# Fitting an antibody to a CheY-like receiver protein

The binder covers a largely helical patch on a bacterial response regulator receiver protein related to CheY, along with a neighboring strand and loops. This surface mixes greasy, charged and exposed backbone groups.

Target: MAKILLIDDSWLTRRGLSGMISSSGHEIVEAENGMDGIKKIQDECPDCIFLDLLMPEMDGYEVLEILKEKNIKIPVIVCSADIQNTAKSKCLKLGAFDFLNKPPMVEEVLQVLEKALQI

Starting antibody Fv: VH: EVQLVESGGGLVQPGGSLRLSCVASGFTFSSYEMNWVRQAPGKGLEWLSYISKSGYNTYYADSVKGRFTISRDNAKNSMYLQMNSLRAEDTAVYYCVRAGEEFYGNIYYAYFDSWGQGTLVTVSS VL: DIVMTQSPLSLPVTPGEPASISCRSSQSLLYEGLNYLDWYLQKPGQSPQLLIYLNSKRFSGVPDRFSGSGSGTDFTLKISRVEAEDVGVYYCMQGFSPPTFGQGTRLEIK

All structures and outcomes here come from prediction; nothing has been measured. Numbering is sequential along each chain. Binder residues are labelled heavy or light, and all others belong to the target. Each variant is built on and compared with the incumbent, the best design so far.

## Heavy p.Tyr59Phe + light p.Tyr31Trp

Heavy Tyr59 packs against Trp11, Arg14 and Glu32 and hydrogen-bonds to Arg14 and Glu30. Light Tyr31 touches Leu12. What happens when the first loses its hydroxyl and the second grows?

Result: The pair is computed to be strongly unfavorable, and no reliable pose emerges. Phenylalanine cannot make the hydroxyl's bonds, though tryptophan's bulk may also contribute.

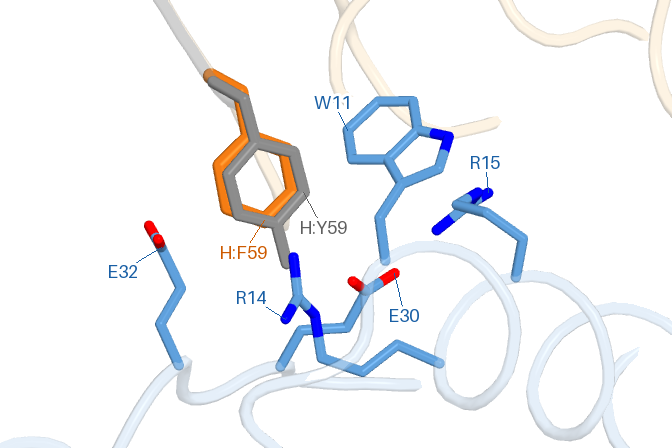
Heavy p.Tyr59Phe near Trp11, Arg14 and Glu30, with the old side chain gray, the new one orange and the target blue. Throughout, dashed lines are the polar contacts of just the one model drawn; only those that persist from model to model count as bonds in the text.

## Heavy p.Asn57Thr + heavy p.Phe103Asp + heavy p.Tyr108Trp

Heavy Asn57 hydrogen-bonds to the backbone of Ile28 and Glu30. Heavy Phe103 covers Gly16, Gly19 and Met20, and heavy Tyr108 covers Arg15 and Gly16. How do threonine, aspartate and tryptophan fare there?

Result: Together they are computed to be highly unfavorable, leaving the binder's placement uncertain. A charge against a nonpolar helix face is one plausible cause.

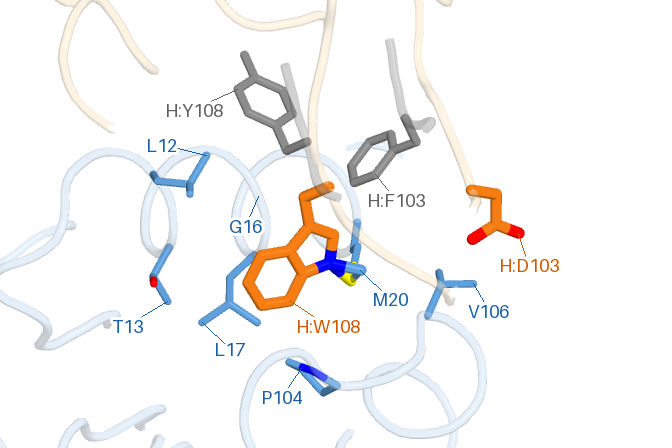
Heavy p.Tyr108Trp + heavy p.Phe103Asp near Leu12, Gly16 and Met20.

## Heavy p.Tyr59Phe + light p.Pro98Phe

Light Pro98 rests on Trp11. What if it becomes aromatic while heavy Tyr59 gives up its hydroxyl bonds to Arg14 and Glu30?

Result: This variant is computed to be very unfavorable, with no dependable pose. Suspicion falls on the recurring heavy mutation, but it is never tested alone.

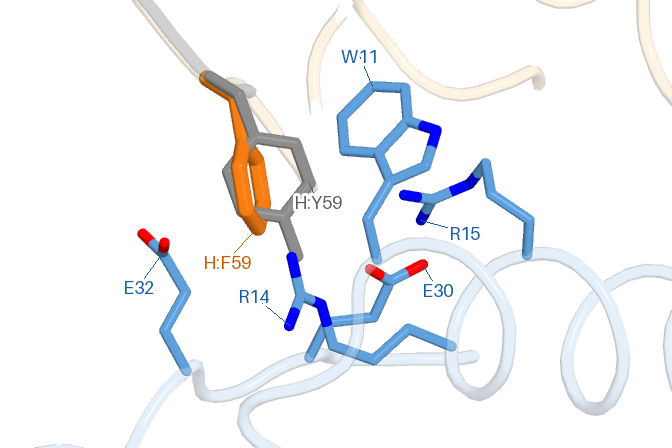
Heavy p.Tyr59Phe laid onto the earlier pose, near Trp11, Arg14 and Glu30.

## Light p.Tyr31Phe + light p.Glu32Tyr

Light Tyr31 meets Leu12, and light Glu32 meets Pro103. What follows from making both less polar?

Result: The change is computed to be strongly favorable and becomes the incumbent. Light Phe31 keeps Leu12, while light Tyr32 spans Lys102 and Pro103. Heavy Asn106 gains Pro104, although light Phe96 loosens from Leu12 and light Pro99 from Trp11. Rings probably suit these leucine and proline surfaces, but the two mutations share the credit.

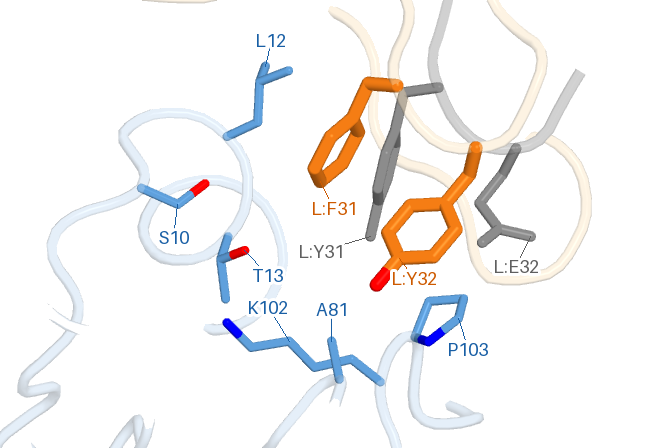
Light p.Tyr31Phe + light p.Glu32Tyr near Leu12, Lys102 and Pro103.

## Heavy p.Tyr50Trp + heavy p.Phe103Thr + heavy p.Tyr108Thr

Heavy Tyr50 packs on Trp11 and Arg15, hydrogen-bonding to the latter. Heavy Phe103 and heavy Tyr108 cover the helix around Gly16. What comes of enlarging one ring and removing two?

Result: The trio is computed to be markedly unfavorable and yields no trustworthy pose. Glycines leave a helix face open to broad rings, and threonine is probably too small to cover it.

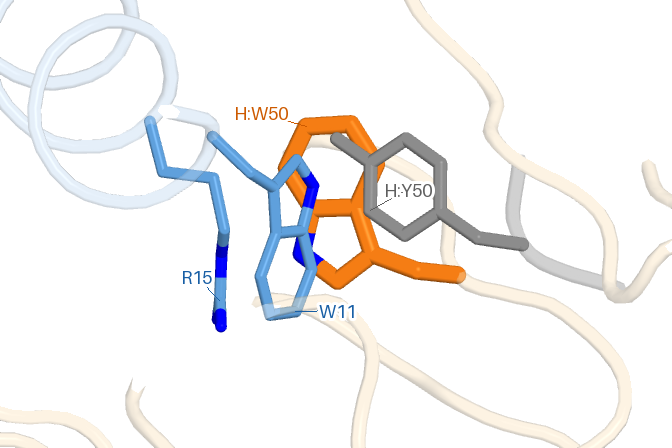
Heavy p.Tyr50Trp beside Trp11 and Arg15.

## Heavy p.Tyr56Gly + light p.Pro98Tyr

Heavy Tyr56 lies against Glu27, and light Pro98 against Trp11. How does moving a tyrosine between these sites play out?

Result: The exchange is computed to be unfavorable. Light Tyr98 keeps Trp11 and adds a hydrogen bond to the target's Glu32, but heavy Gly56 makes no lasting contact. The lost packing may outweigh the new bond.

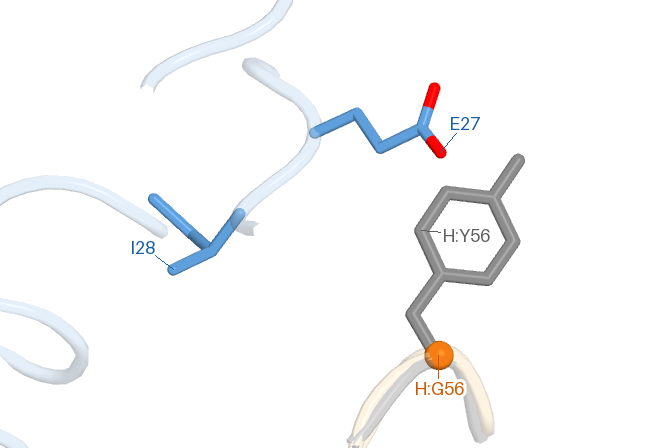
Heavy p.Tyr56Gly near Glu27 and Ile28.

## Heavy p.Asn57Ser + light p.Ser97Thr

Heavy Asn57 bonds to the strand backbone and packs on Val29 and Glu30; light Ser97 only grazes Trp11. Do two conservative swaps matter?

Result: They are computed to be severely unfavorable, with no convincing pose. Serine may be unable to bridge the backbone as asparagine's amide does, though the light mutation could contribute.

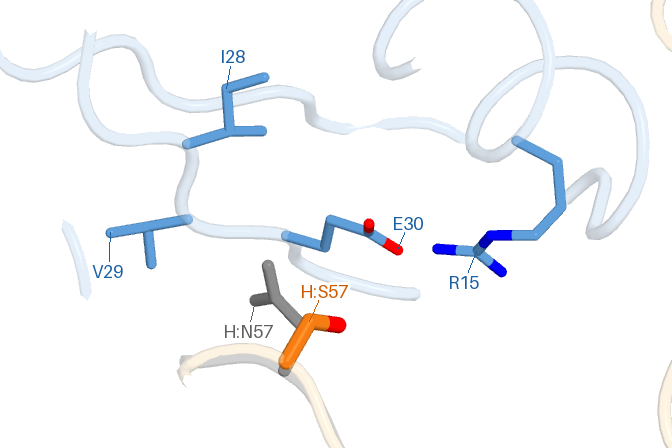
Heavy p.Asn57Ser laid onto the earlier pose, near Ile28, Val29 and Glu30.

## Heavy p.Tyr59Arg + heavy p.Asn106Arg + light p.Pro98Ser

Heavy Tyr59 bonds to Arg14 and Glu30, heavy Asn106 to the backbone of Pro103 and Pro104, and light Pro98 touches Trp11. What do two arginines and a serine bring?

Result: The combination is computed to be unfavorable. Heavy Arg59 loses tyrosine's bonds and sits near Arg14, suggesting repulsion. Heavy Arg106 retains the backbone bond to Pro103 only, and light Ser98 scarcely reaches Trp11. Heavy Tyr50 also loses its bond to Arg15.

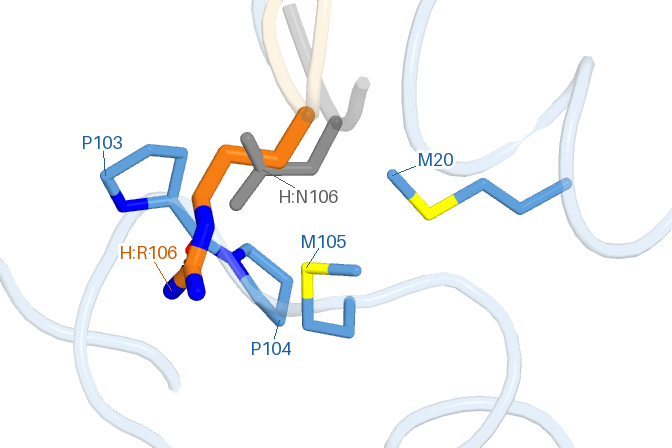
Heavy p.Asn106Arg beside Pro103, Pro104 and Met105.

## Heavy p.Tyr50Gly + heavy p.Asn57Thr + heavy p.Tyr108Phe

Heavy Tyr50 engages Trp11 and Arg15, heavy Asn57 the strand, and heavy Tyr108 Leu12, Arg15 and Gly16. What does trimming or reshaping each do?

Result: A large unfavorable effect is computed. Heavy Gly50 loses steady contact, heavy Thr57 keeps only the bond to Ile28, and heavy Phe108 drops Leu12. These losses probably add up.

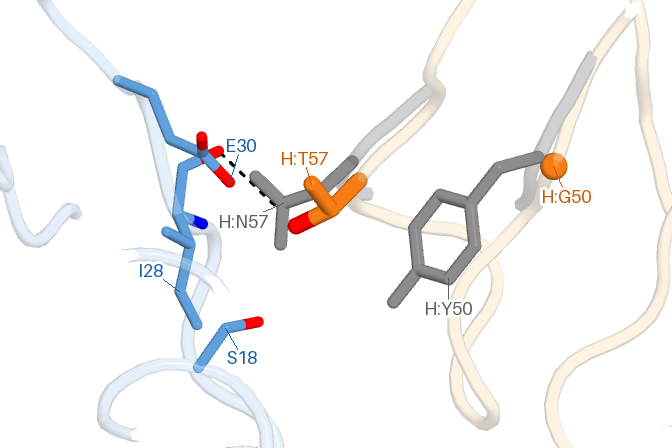
Heavy p.Asn57Thr + heavy p.Tyr50Gly near Ser18, Ile28 and Glu30, with the old binder laid onto the new pose.

## Heavy p.Tyr59Leu + heavy p.Asn106Val + heavy p.Tyr108Phe

Heavy Tyr59 bonds to Arg14 and Glu30, heavy Asn106 holds the proline loop, and heavy Tyr108 lies on the helix. What if all become purely hydrophobic?

Result: This set is computed to be deeply unfavorable, and the pose is unresolved. None of the new side chains can hydrogen-bond, which likely matters most at heavy 59 and heavy 106.

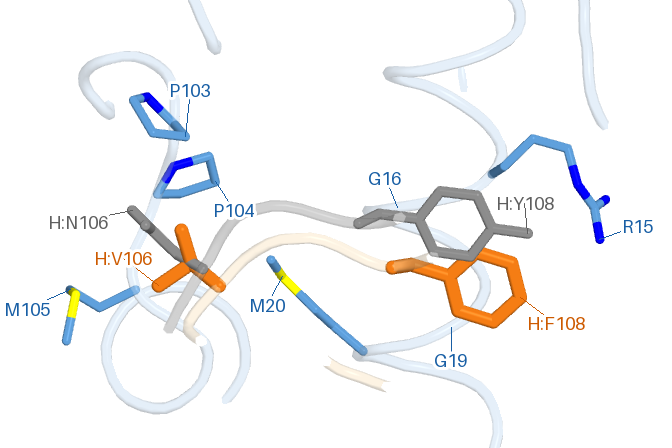
Heavy p.Asn106Val + heavy p.Tyr108Phe near Arg15, Gly16, Pro103 and Pro104.

## Light p.Tyr32Glu + light p.Pro98Tyr

Light Tyr32 covers Lys102 and Pro103, while light Pro98 meets Trp11. How does restoring the glutamate combine with a new tyrosine?

Result: The pairing is computed to be strongly unfavorable, without a reliable pose. Losing the ring over the loop may hurt, but each new residue has appeared in a docked design, so contacts alone do not explain the drop.

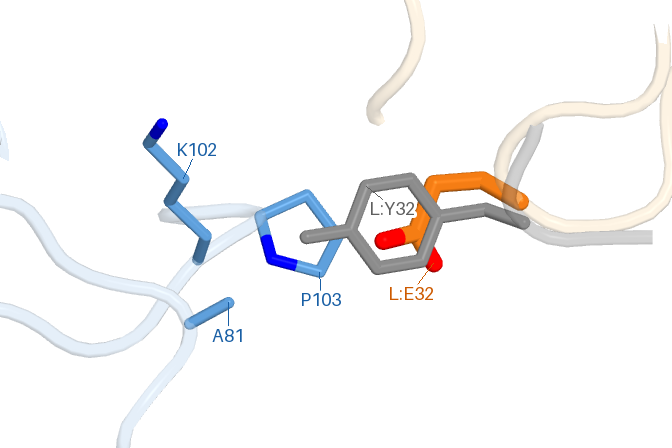
Light p.Tyr32Glu near Ala81, Lys102 and Pro103.

## Heavy p.Glu102Gly + light p.Phe96Tyr + light p.Pro98Lys

Heavy Glu102 has no steady target contact, light Phe96 brushes Trp11 and Leu12, and light Pro98 packs on Trp11. What do glycine, tyrosine and lysine offer?

Result: These mutations are computed to be favorable, and the variant takes over as incumbent. Light Tyr96 packs on Leu12, while heavy Gly102 stays out of contact. Light Lys98 lies against Trp11 and forms a salt bridge with the target's Glu32. That dual role is a plausible, though unisolated, source of the gain.

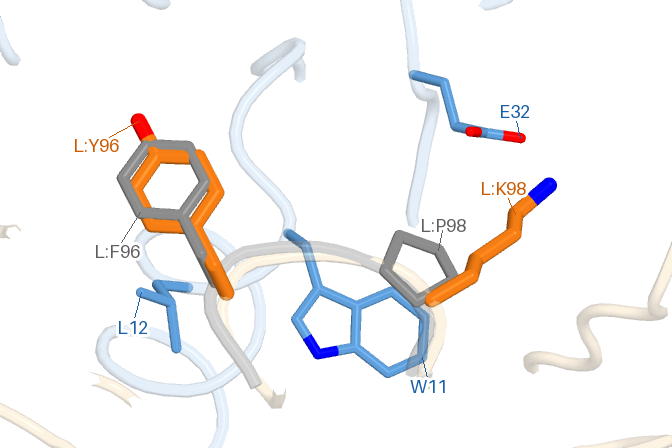
Light p.Pro98Lys + light p.Phe96Tyr near Trp11, Leu12 and the target's Glu32.

## Light p.Tyr32Met + light p.Lys98His

Light Tyr32 packs on Lys102 and Pro103; light Lys98 touches Trp11 and pairs with the target's Glu32. How do methionine and histidine compare?

Result: The swap is computed to be unfavorable. Both keep their packing partners, but the salt bridge disappears. Histidine, shorter and mostly neutral, probably cannot replace lysine's charge.

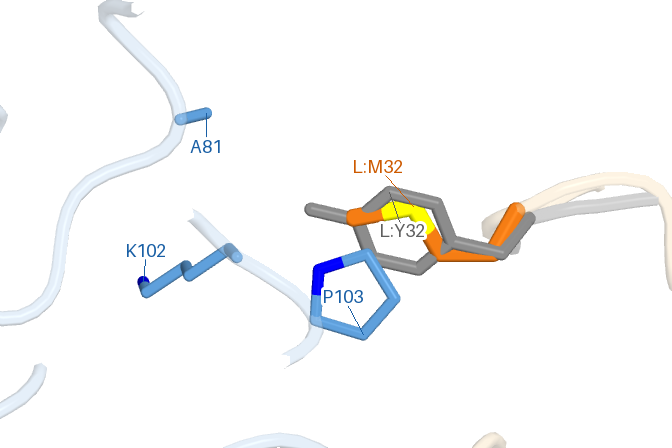
Light p.Tyr32Met near Ala81, Lys102 and Pro103.

## Heavy p.Phe103Leu + heavy p.Ile107Tyr

Heavy Phe103 covers Gly16, Gly19 and Met20, and heavy Ile107 touches Pro103. What happens when the ring shifts between these positions?

Result: The shift is computed to be unfavorable. Heavy Tyr107 still meets Pro103, but heavy Leu103 leaves the helix face and merely skims Val106. Hydrophobicity without a flat ring seems insufficient there.

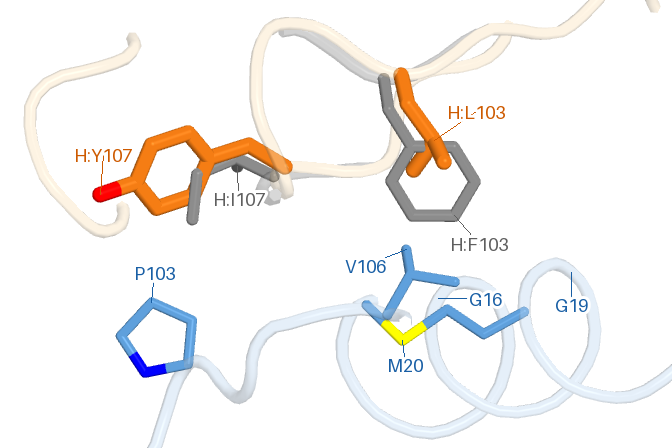
Heavy p.Phe103Leu + heavy p.Ile107Tyr near Gly16, Gly19, Met20 and Pro103.

## What the target asks of a binder

The best design carries light p.Tyr31Phe + light p.Glu32Tyr + heavy p.Glu102Gly + light p.Phe96Tyr + light p.Pro98Lys. It is computed to be far more favorable than the start, with a confidently predicted interface.

Final design: VH: EVQLVESGGGLVQPGGSLRLSCVASGFTFSSYEMNWVRQAPGKGLEWLSYISKSGYNTYYADSVKGRFTISRDNAKNSMYLQMNSLRAEDTAVYYCVRAGEGFYGNIYYAYFDSWGQGTLVTVSS VL: DIVMTQSPLSLPVTPGEPASISCRSSQSLLFYGLNYLDWYLQKPGQSPQLLIYLNSKRFSGVPDRFSGSGSGTDFTLKISRVEAEDVGVYYCMQGYSKPTFGQGTRLEIK

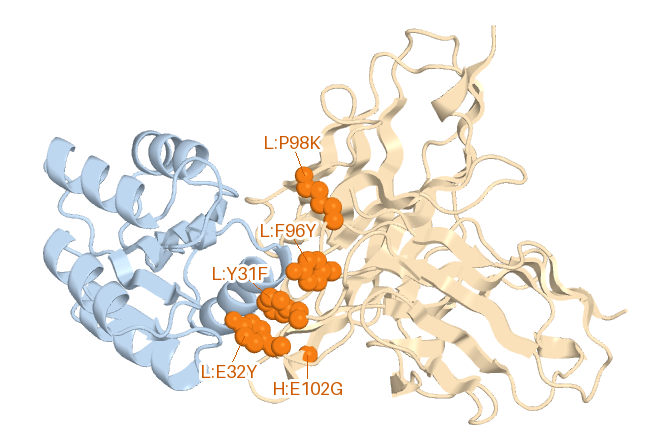
The final complex, target pale blue and binder pale orange, with the changed side chains as orange spheres.

The predictions favor keeping the heavy chain's polar contacts: heavy Glu33 and heavy Tyr50 at Arg15, heavy Tyr56 at Glu27, heavy Tyr59 at Arg14 and Glu30, and the amides of heavy Asn57 and heavy Asn106 on exposed backbone. They also favor rings at heavy 103 and heavy 108 over the glycine-bearing helix.

On the light chain, they favor aromatics at 31 and 96 against Leu12, tyrosine at 32 over Lys102 and Pro103, and lysine at 98 between Trp11 and the target's Glu32.

Because mutations come in groups, these preferences remain inferences. The predictions argue against stripping hydrogen-bonding groups from the heavy contacts, shrinking the rings on the helix, or placing positive charge beside Arg14.